Tuning a minibinder against a peptidyl-prolyl isomerase

The target is a peptidyl-prolyl cis-trans isomerase from Phycisphaerae.

Target sequence: MVTKVEPLKYLVMTTSKGPMTMAFYYDMAPNTVHNFVTLAAEGYYNGLNFHRIVPGFVIQGGDPRGDGTGGPGYQIDAEFNERRHDAGVLSMARSQDPDSAGSQFFVCLDYQQTRALDRKYTAFGKVVAGMDAVKAIAAVARNQENDRPTENQLIEKVEVKNVTATDNPYVGLQKELAVK

Starting binder sequence: GLEEIIRLFSQYNEVYKKSKKGYTEELEKERNRLYKMLMKAIKNIDVSKLSTHEQKQLRVIKQLTKDIVKDLQ

The two are predicted to dock like this:
Amino acid sequence: MVTKVEPLKYLVMTTSKGPMTMAFYYDMAPNTVHNFVTLAAEGYYNGLNFHRIVPGFVIQGGDPRGDGTGGPGYQIDAEFNERRHDAGVLSMARSQDPDSAGSQFFVCLDYQQTRALDRKYTAFGKVVAGMDAVKAIAAVARNQENDRPTENQLIEKVEVKNVTATDNPYVGLQKELAVK
Amino acid sequence: GLEEIIRLFSQYNEVYKKSKKGYTEELEKERNRLYKMLMKAIKNIDVSKLSTHEQKQLRVIKQLTKDIVKDLQ
């Protein structure tokens, strides 16, 4: 049986603070996007959390251990590119080794604070709707010594969606990127 | 078990990535060796003994392996 079409994907991540819609830079970070979407499609992120909140900088999650040390047991190479770490941009967490990303990701909150990450972390997508959920997560009480939220910030489920003619977040994303 | 599958996939993926940057017969032979070991380990694992999260990890690895095989065709 031959599959005729592989449409572009986007995600809806439902958190304890509401949903966010994510669209991806397939052209800039194709392997990173493929890894992220595969993890999401297999339910890997369901029930994980945002374990690190740095107000004005990032919210970070996607660690099955929930403490910054976990991942899927394999690593992907960096795909550093020209996309700015603007507010809402998705990027991969990593260790000192640039080629050490796995499952952990972060959402950028403020370019003045995140611009130092440009070309040093793999920007792979952007929150295109639901920044209010991102901001609500970013505003929660946290332990300032380890940036852990005092109440768990859950990734309740992640839905992988196909682009359709009437439901295509890439139209707006592409227009935004062309202006920049 | 799953730890072995994860290790074999990590090694397989690293060799696959190197072979995409510059093909050699040595890299192809090592990739094929790792693939055979990985598929044997996947075939032999008892999924009923895995936690829910471990089952998700296994499914991810199976899918990523399938995608590598498709890319190589």

All structures here, and every verdict on whether a change helps, harms or preserves binding, come from computation rather than measurement.

What happens when the binder receives K17F/V60I? Predicted affinity is much lower, and no reliable bound structure emerges. In the starting design, K17 on helix 1 forms a salt bridge with target D77, while V60 on helix 3 nestles against target L39, E42 and Y74. Phenylalanine cannot pair with an acid, and isoleucine may crowd a snug site, so either could be responsible.

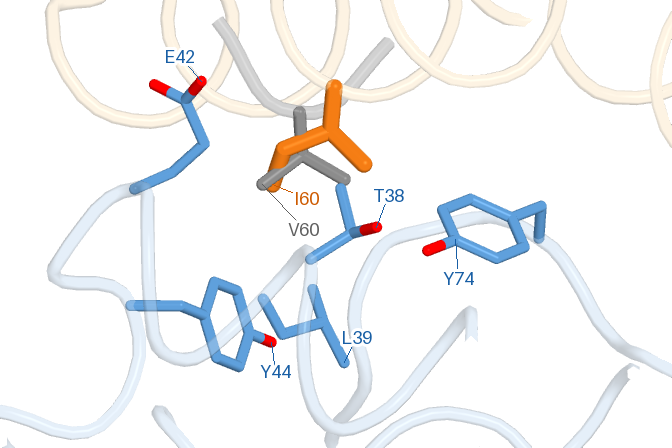
V60I beside target T38, L39, E42, Y44 and Y74, with the old side chain gray, the new one orange and target residues blue. These views use one predicted model apiece and draw its polar contacts as dashes; the text goes by what most predictions agree on, which may be fewer bonds.

How does L64E, in helix 3, fare? This mutant is predicted to bind far worse, with no dependable placement on the target. The leucine lies against target T38 and Y74, and partly burying a negative charge there is probably costly.

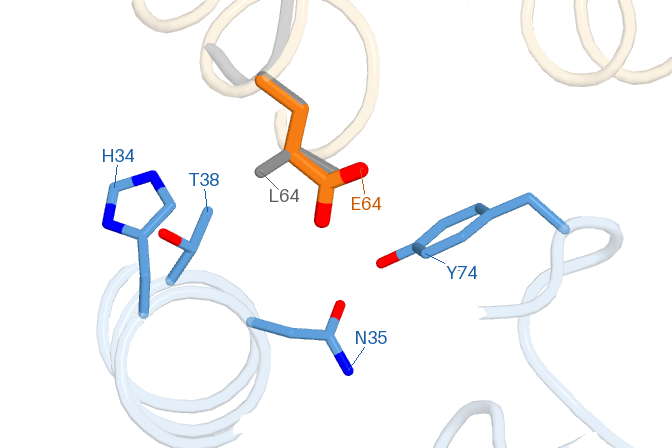
L64E, overlaid on the earlier design's pose, near target H34, N35, T38 and Y74.

What about I6V/H53E? Predicted affinity falls sharply. Valine on helix 1 touches target G73 just as isoleucine does. On helix 3, however, the histidine rests on target Y44 and P64, whereas glutamate finds no lasting partner. Losing that ring contact is the likelier cause.

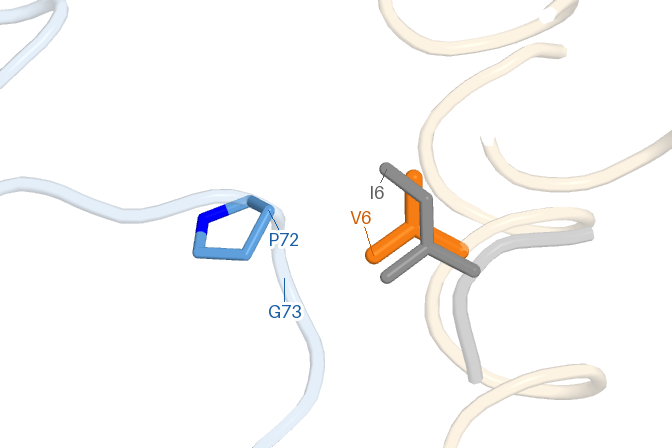
I6V next to target P72 and G73.

Where does K21E/Q57F lead? It gives much lower predicted affinity and an uncertain binding arrangement. Binder K21 forms another salt bridge with target D77, which reversing the charge would turn into repulsion. Binder Q57 leans on target Y44, where a rigid ring may fit poorly. The two effects cannot be separated.

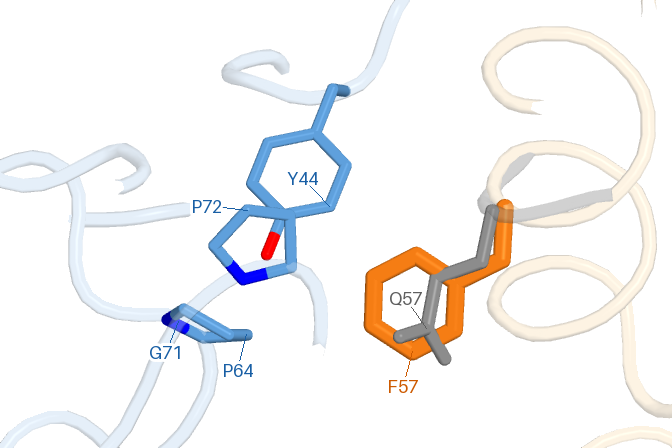
Q57F, overlaid on the earlier design's pose, near target Y44, P64, G71 and P72.

And if the replacements are E14M/Q57M? The mutant is predicted to bind much worse. Binder E14 sits near the like charge of target D77, and M14 removes that repulsion without making a stable contact. Binder M57 reaches target P72 and Y74 as well as Y44, but binder K56 loses its hydrogen bond to the backbone of target N46. These mixed changes do not readily explain so large a drop.

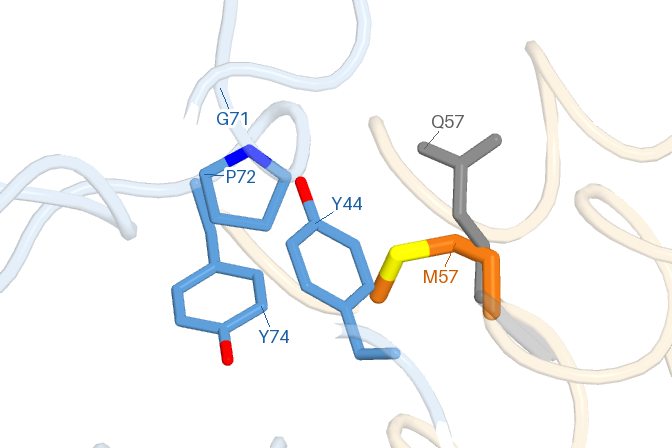
Q57M among target Y44, G71, P72 and Y74.

What does I6V do alone? Predicted affinity is higher, and this mutant becomes the current lead. Both side chains touch target G73, so the contacts do not explain the gain, though the shorter one may sit more comfortably against the backbone. The result also points to H53E as the harmful half of the earlier pair.

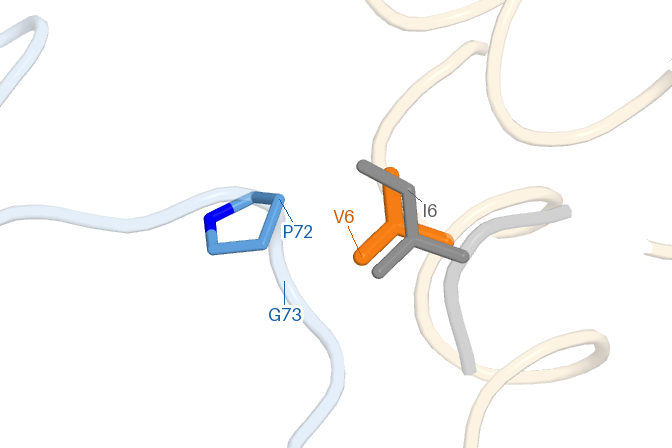
I6V on its own, facing target P72 and G73.

How does the current lead respond to H53Y/L64Q? It is predicted to bind worse. Binder Y53 retains the contacts with target Y44 and P64 and adds a hydrogen bond to Y44. Binder Q64 hydrogen-bonds to target H34, N35 and Y74, but no longer lies against the Y74 side chain, and binder R59 loses its packing with target E42. New hydrogen bonds may not repay lost packing, since polar groups must shed water to form them.

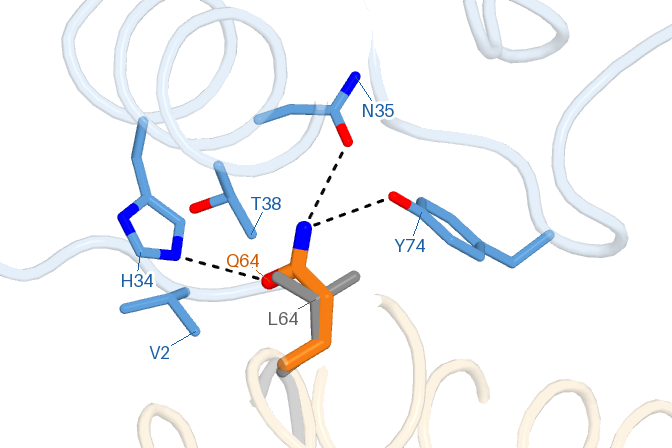
L64Q surrounded by target V2, H34, N35, T38 and Y74.

What comes of V6K/K21R? Predicted affinity is far lower. Binder R21 preserves the salt bridge with target D77, and binder Y16 gains a hydrogen bond to the backbone of target M1. Binder K6, though, only grazes target P72 and G73. A long, charged chain seems a poor substitute for compact valine, although it is not tested alone.

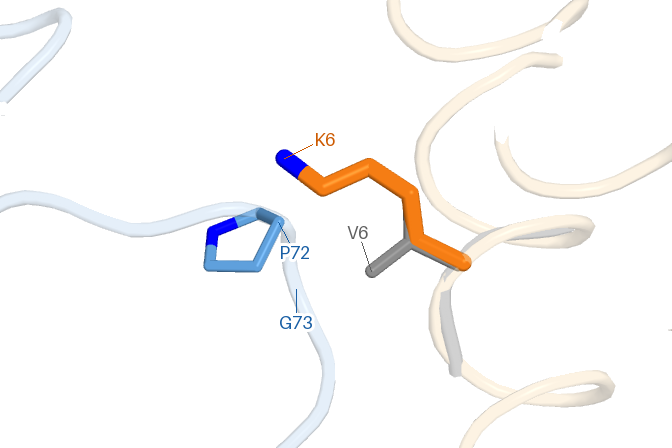
V6K alongside target P72 and G73.

What is the effect of F9Q/K17R, both in helix 1? The mutant is predicted to bind much worse, and its position on the target is unresolved. In the current lead, F9 rests against target Y74, while K17 pairs with target D77 and hydrogen-bonds to the backbone of target Q75. Arginine keeps the charge but changes the geometry, and glutamine gives up an aromatic contact. Either could matter.

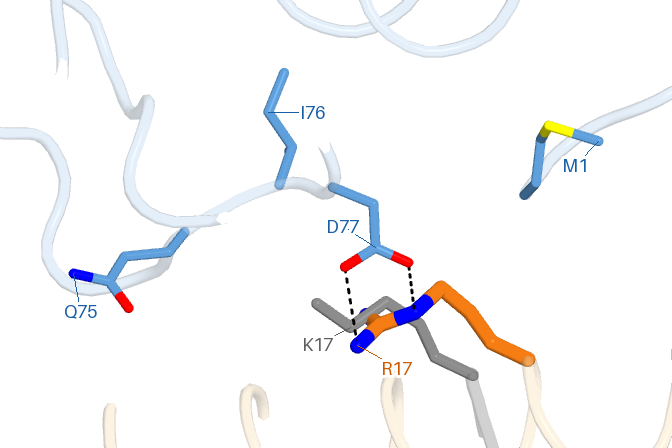
K17R near target M1, Q75, I76 and D77.

How about D67G, in helix 3? Predicted affinity drops steeply. The aspartate's hydrogen bond to target H34 disappears, and the losses spread: binder K17 lets go of target Q75, binder K21 of target D77, and binder Q63 of target T38. The aspartate may help hold the binder in register, and glycine may also loosen the helix.

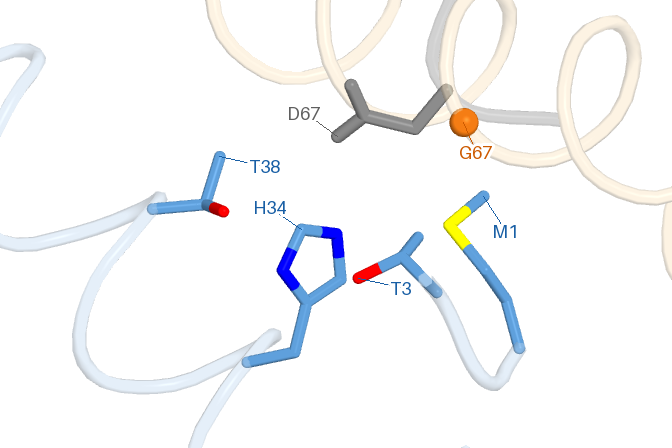
D67G with target M1, T3, H34 and T38.

What follows from V6M/L64F? This mutant is predicted to bind far worse. Binder M6 merely brushes target P72 and G73, much as lysine did. Binder F64 adds target H34 and N35 to the leucine's contacts, yet binder K56 and V60 both lose their packing with target Y44. The larger ring may displace helix 3, but the methionine could share the blame.

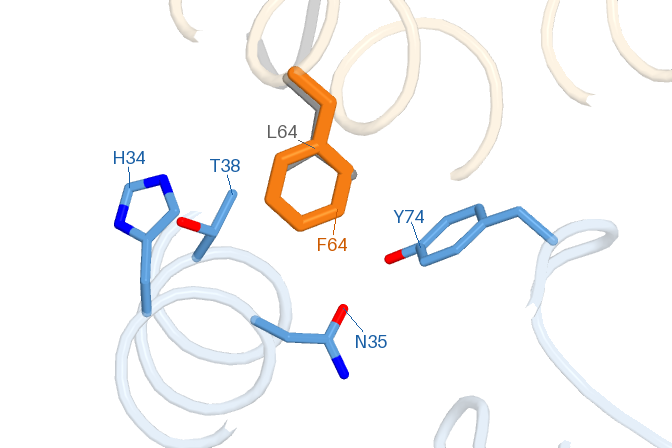
L64F against target H34, N35, T38 and Y74.

How does S10A/Q57L turn out? Predicted affinity is higher, so both replacements enter the current lead. On helix 1, serine scarcely reaches target G73 and Y74, whereas alanine settles against Y74. On helix 3, leucine trades the glutamine's hydrogen bond to the backbone of target P72 for nonpolar contact with that proline, while binder V60 loses touch with target Y44. Both replacements plausibly suit these ring surfaces, though neither is isolated.

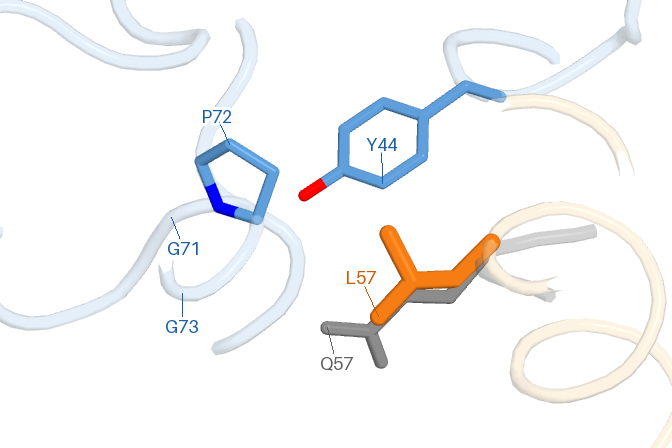
Q57L beside target Y44, G71, P72 and G73.

What does N13F/K56R bring? The mutant is predicted to bind better and becomes the current lead. On helix 1, asparagine's hydrogen bond to the backbone of target Q75 gives way to a ring lying against target M1, Y74 and I76. Binder Y16 and L64 also engage target M1, although binder D67 sits less closely on target H34. Binder R56 repeats the lysine's contacts, touching target G43 and Y44 and hydrogen-bonding to the backbones of G43 and N46. The new hydrophobic cluster is an appealing explanation, but arginine may contribute too.

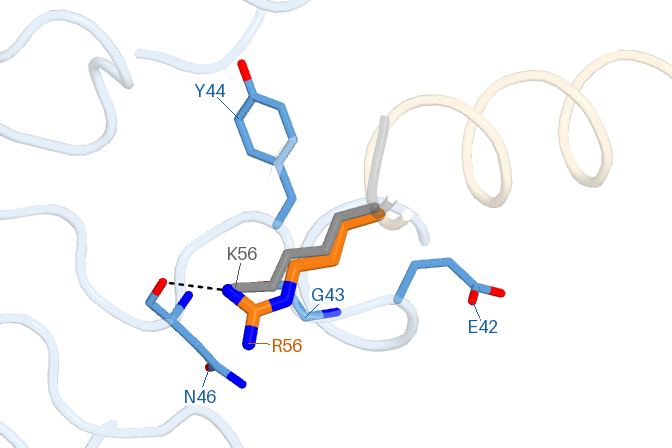
K56R near target E42, G43, Y44 and N46.

What if the binder takes F13W/R59H? Predicted affinity is lower. Binder W13 hydrogen-bonds to the backbone of target Q75 and still touches I76, but leaves M1 and Y74, and binder L64 also parts from target M1. On helix 3, histidine stays against target E42 without the arginine's salt bridge or backbone hydrogen bond. Either set of losses could account for the decline.

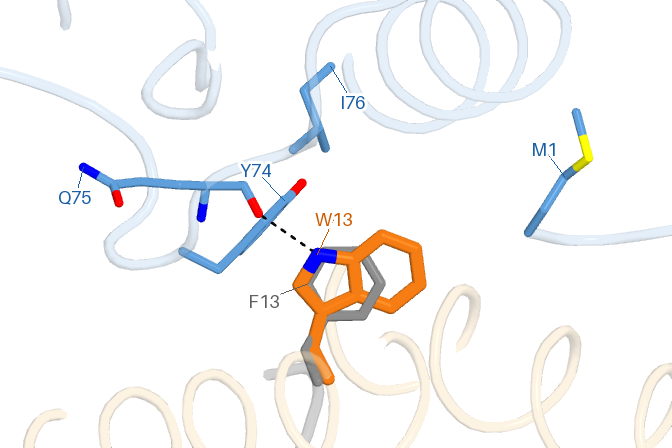
F13W among target M1, Y74, Q75 and I76.

How does F13Y compare? Predicted affinity is about the same, and the current lead keeps phenylalanine. Tyrosine retains target Y74 and I76 and hydrogen-bonds to target N31, while binder positions 13 and 64 both lose contact with target M1. The gain and losses seem to cancel.

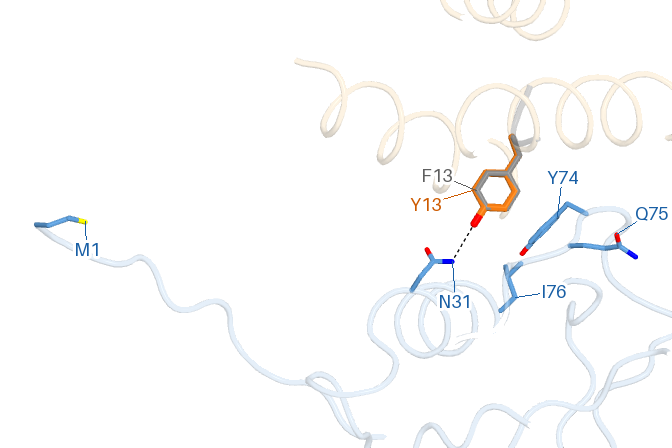
F13Y with target M1, N31, Y74, Q75 and I76.

What results from L64H/I68V, both in helix 3? The mutant is predicted to bind about as well, and is not carried forward. Binder H64 keeps the leucine's contacts with target M1, T38 and Y74 and hydrogen-bonds to N35 and Y74, though binder F13 slips off Y74. Either residue at binder position 68 only skims target M1. Position 64 can apparently be polar here, perhaps because histidine preserves the packing on Y74 that glutamine lost.

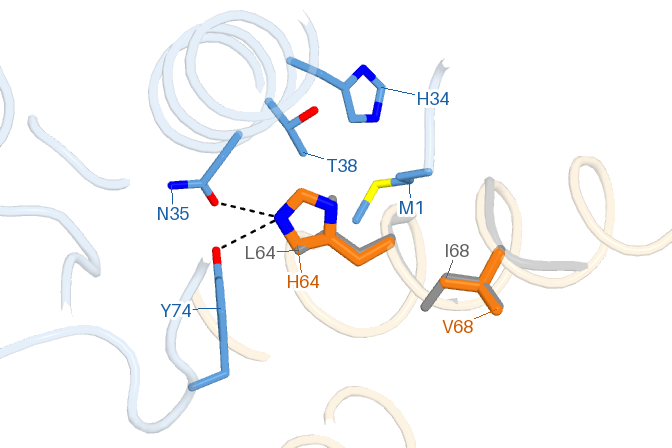
L64H and I68V near target M1, H34, N35, T38 and Y74.

And what does Q63K do in helix 3? Predicted affinity is essentially unchanged, so the glutamine stays. Both side chains lie against target T38, suggesting that this contact depends more on the carbon chain than on its polar tip.

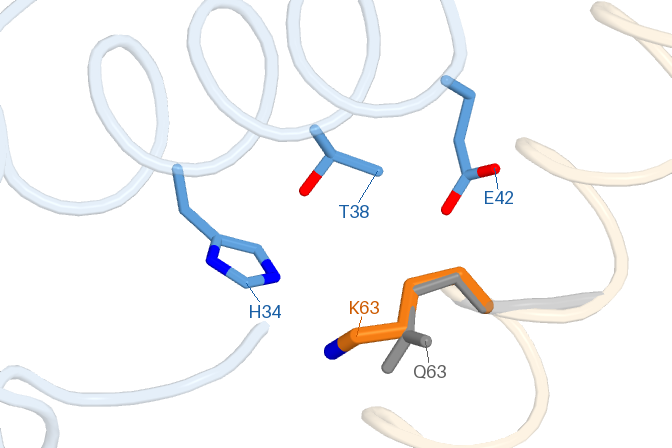
Q63K beside target H34, T38 and E42.

The best design overall carries I6V/S10A/N13F/K56R/Q57L. It is predicted to bind far better than the starting design, with a confidently modelled interface.

Final binder sequence: GLEEIVRLFAQYFEVYKKSKKGYTEELEKERNRLYKMLMKAIKNIDVSKLSTHEQRLLRVIKQLTKDIVKDLQ

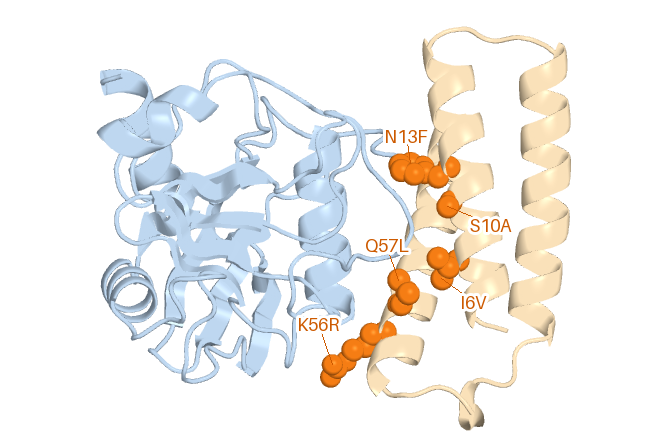
The final complex, with the target pale blue, the binder pale orange and side chains that differ from the start as orange spheres.

The predictions favor a binder that surrounds target Y74 with nonpolar side chains from helices 1 and 3: F9, A10, F13, V60 and L64. Binder position 13 accepts phenylalanine or tyrosine, and position 64 appears to tolerate histidine. Along target P72 and G73, the favored binder residues are leucine at 57 and compact valine at 6, with H53 resting nearby on target Y44 and P64.

Around this core, the predictions favor keeping the binder's polar anchors: K17 and K21 for target D77, R59 for target E42, D67 for target H34, and arginine or lysine at 56 for the backbones of target G43 and N46. They argue most directly against glutamate at binder positions 53 and 64 and glycine at 67. On evidence from paired replacements only, they also discourage long chains at 6, phenylalanine at 64, and giving up the ring at 9 or the positive charges at 17, 21 and 59.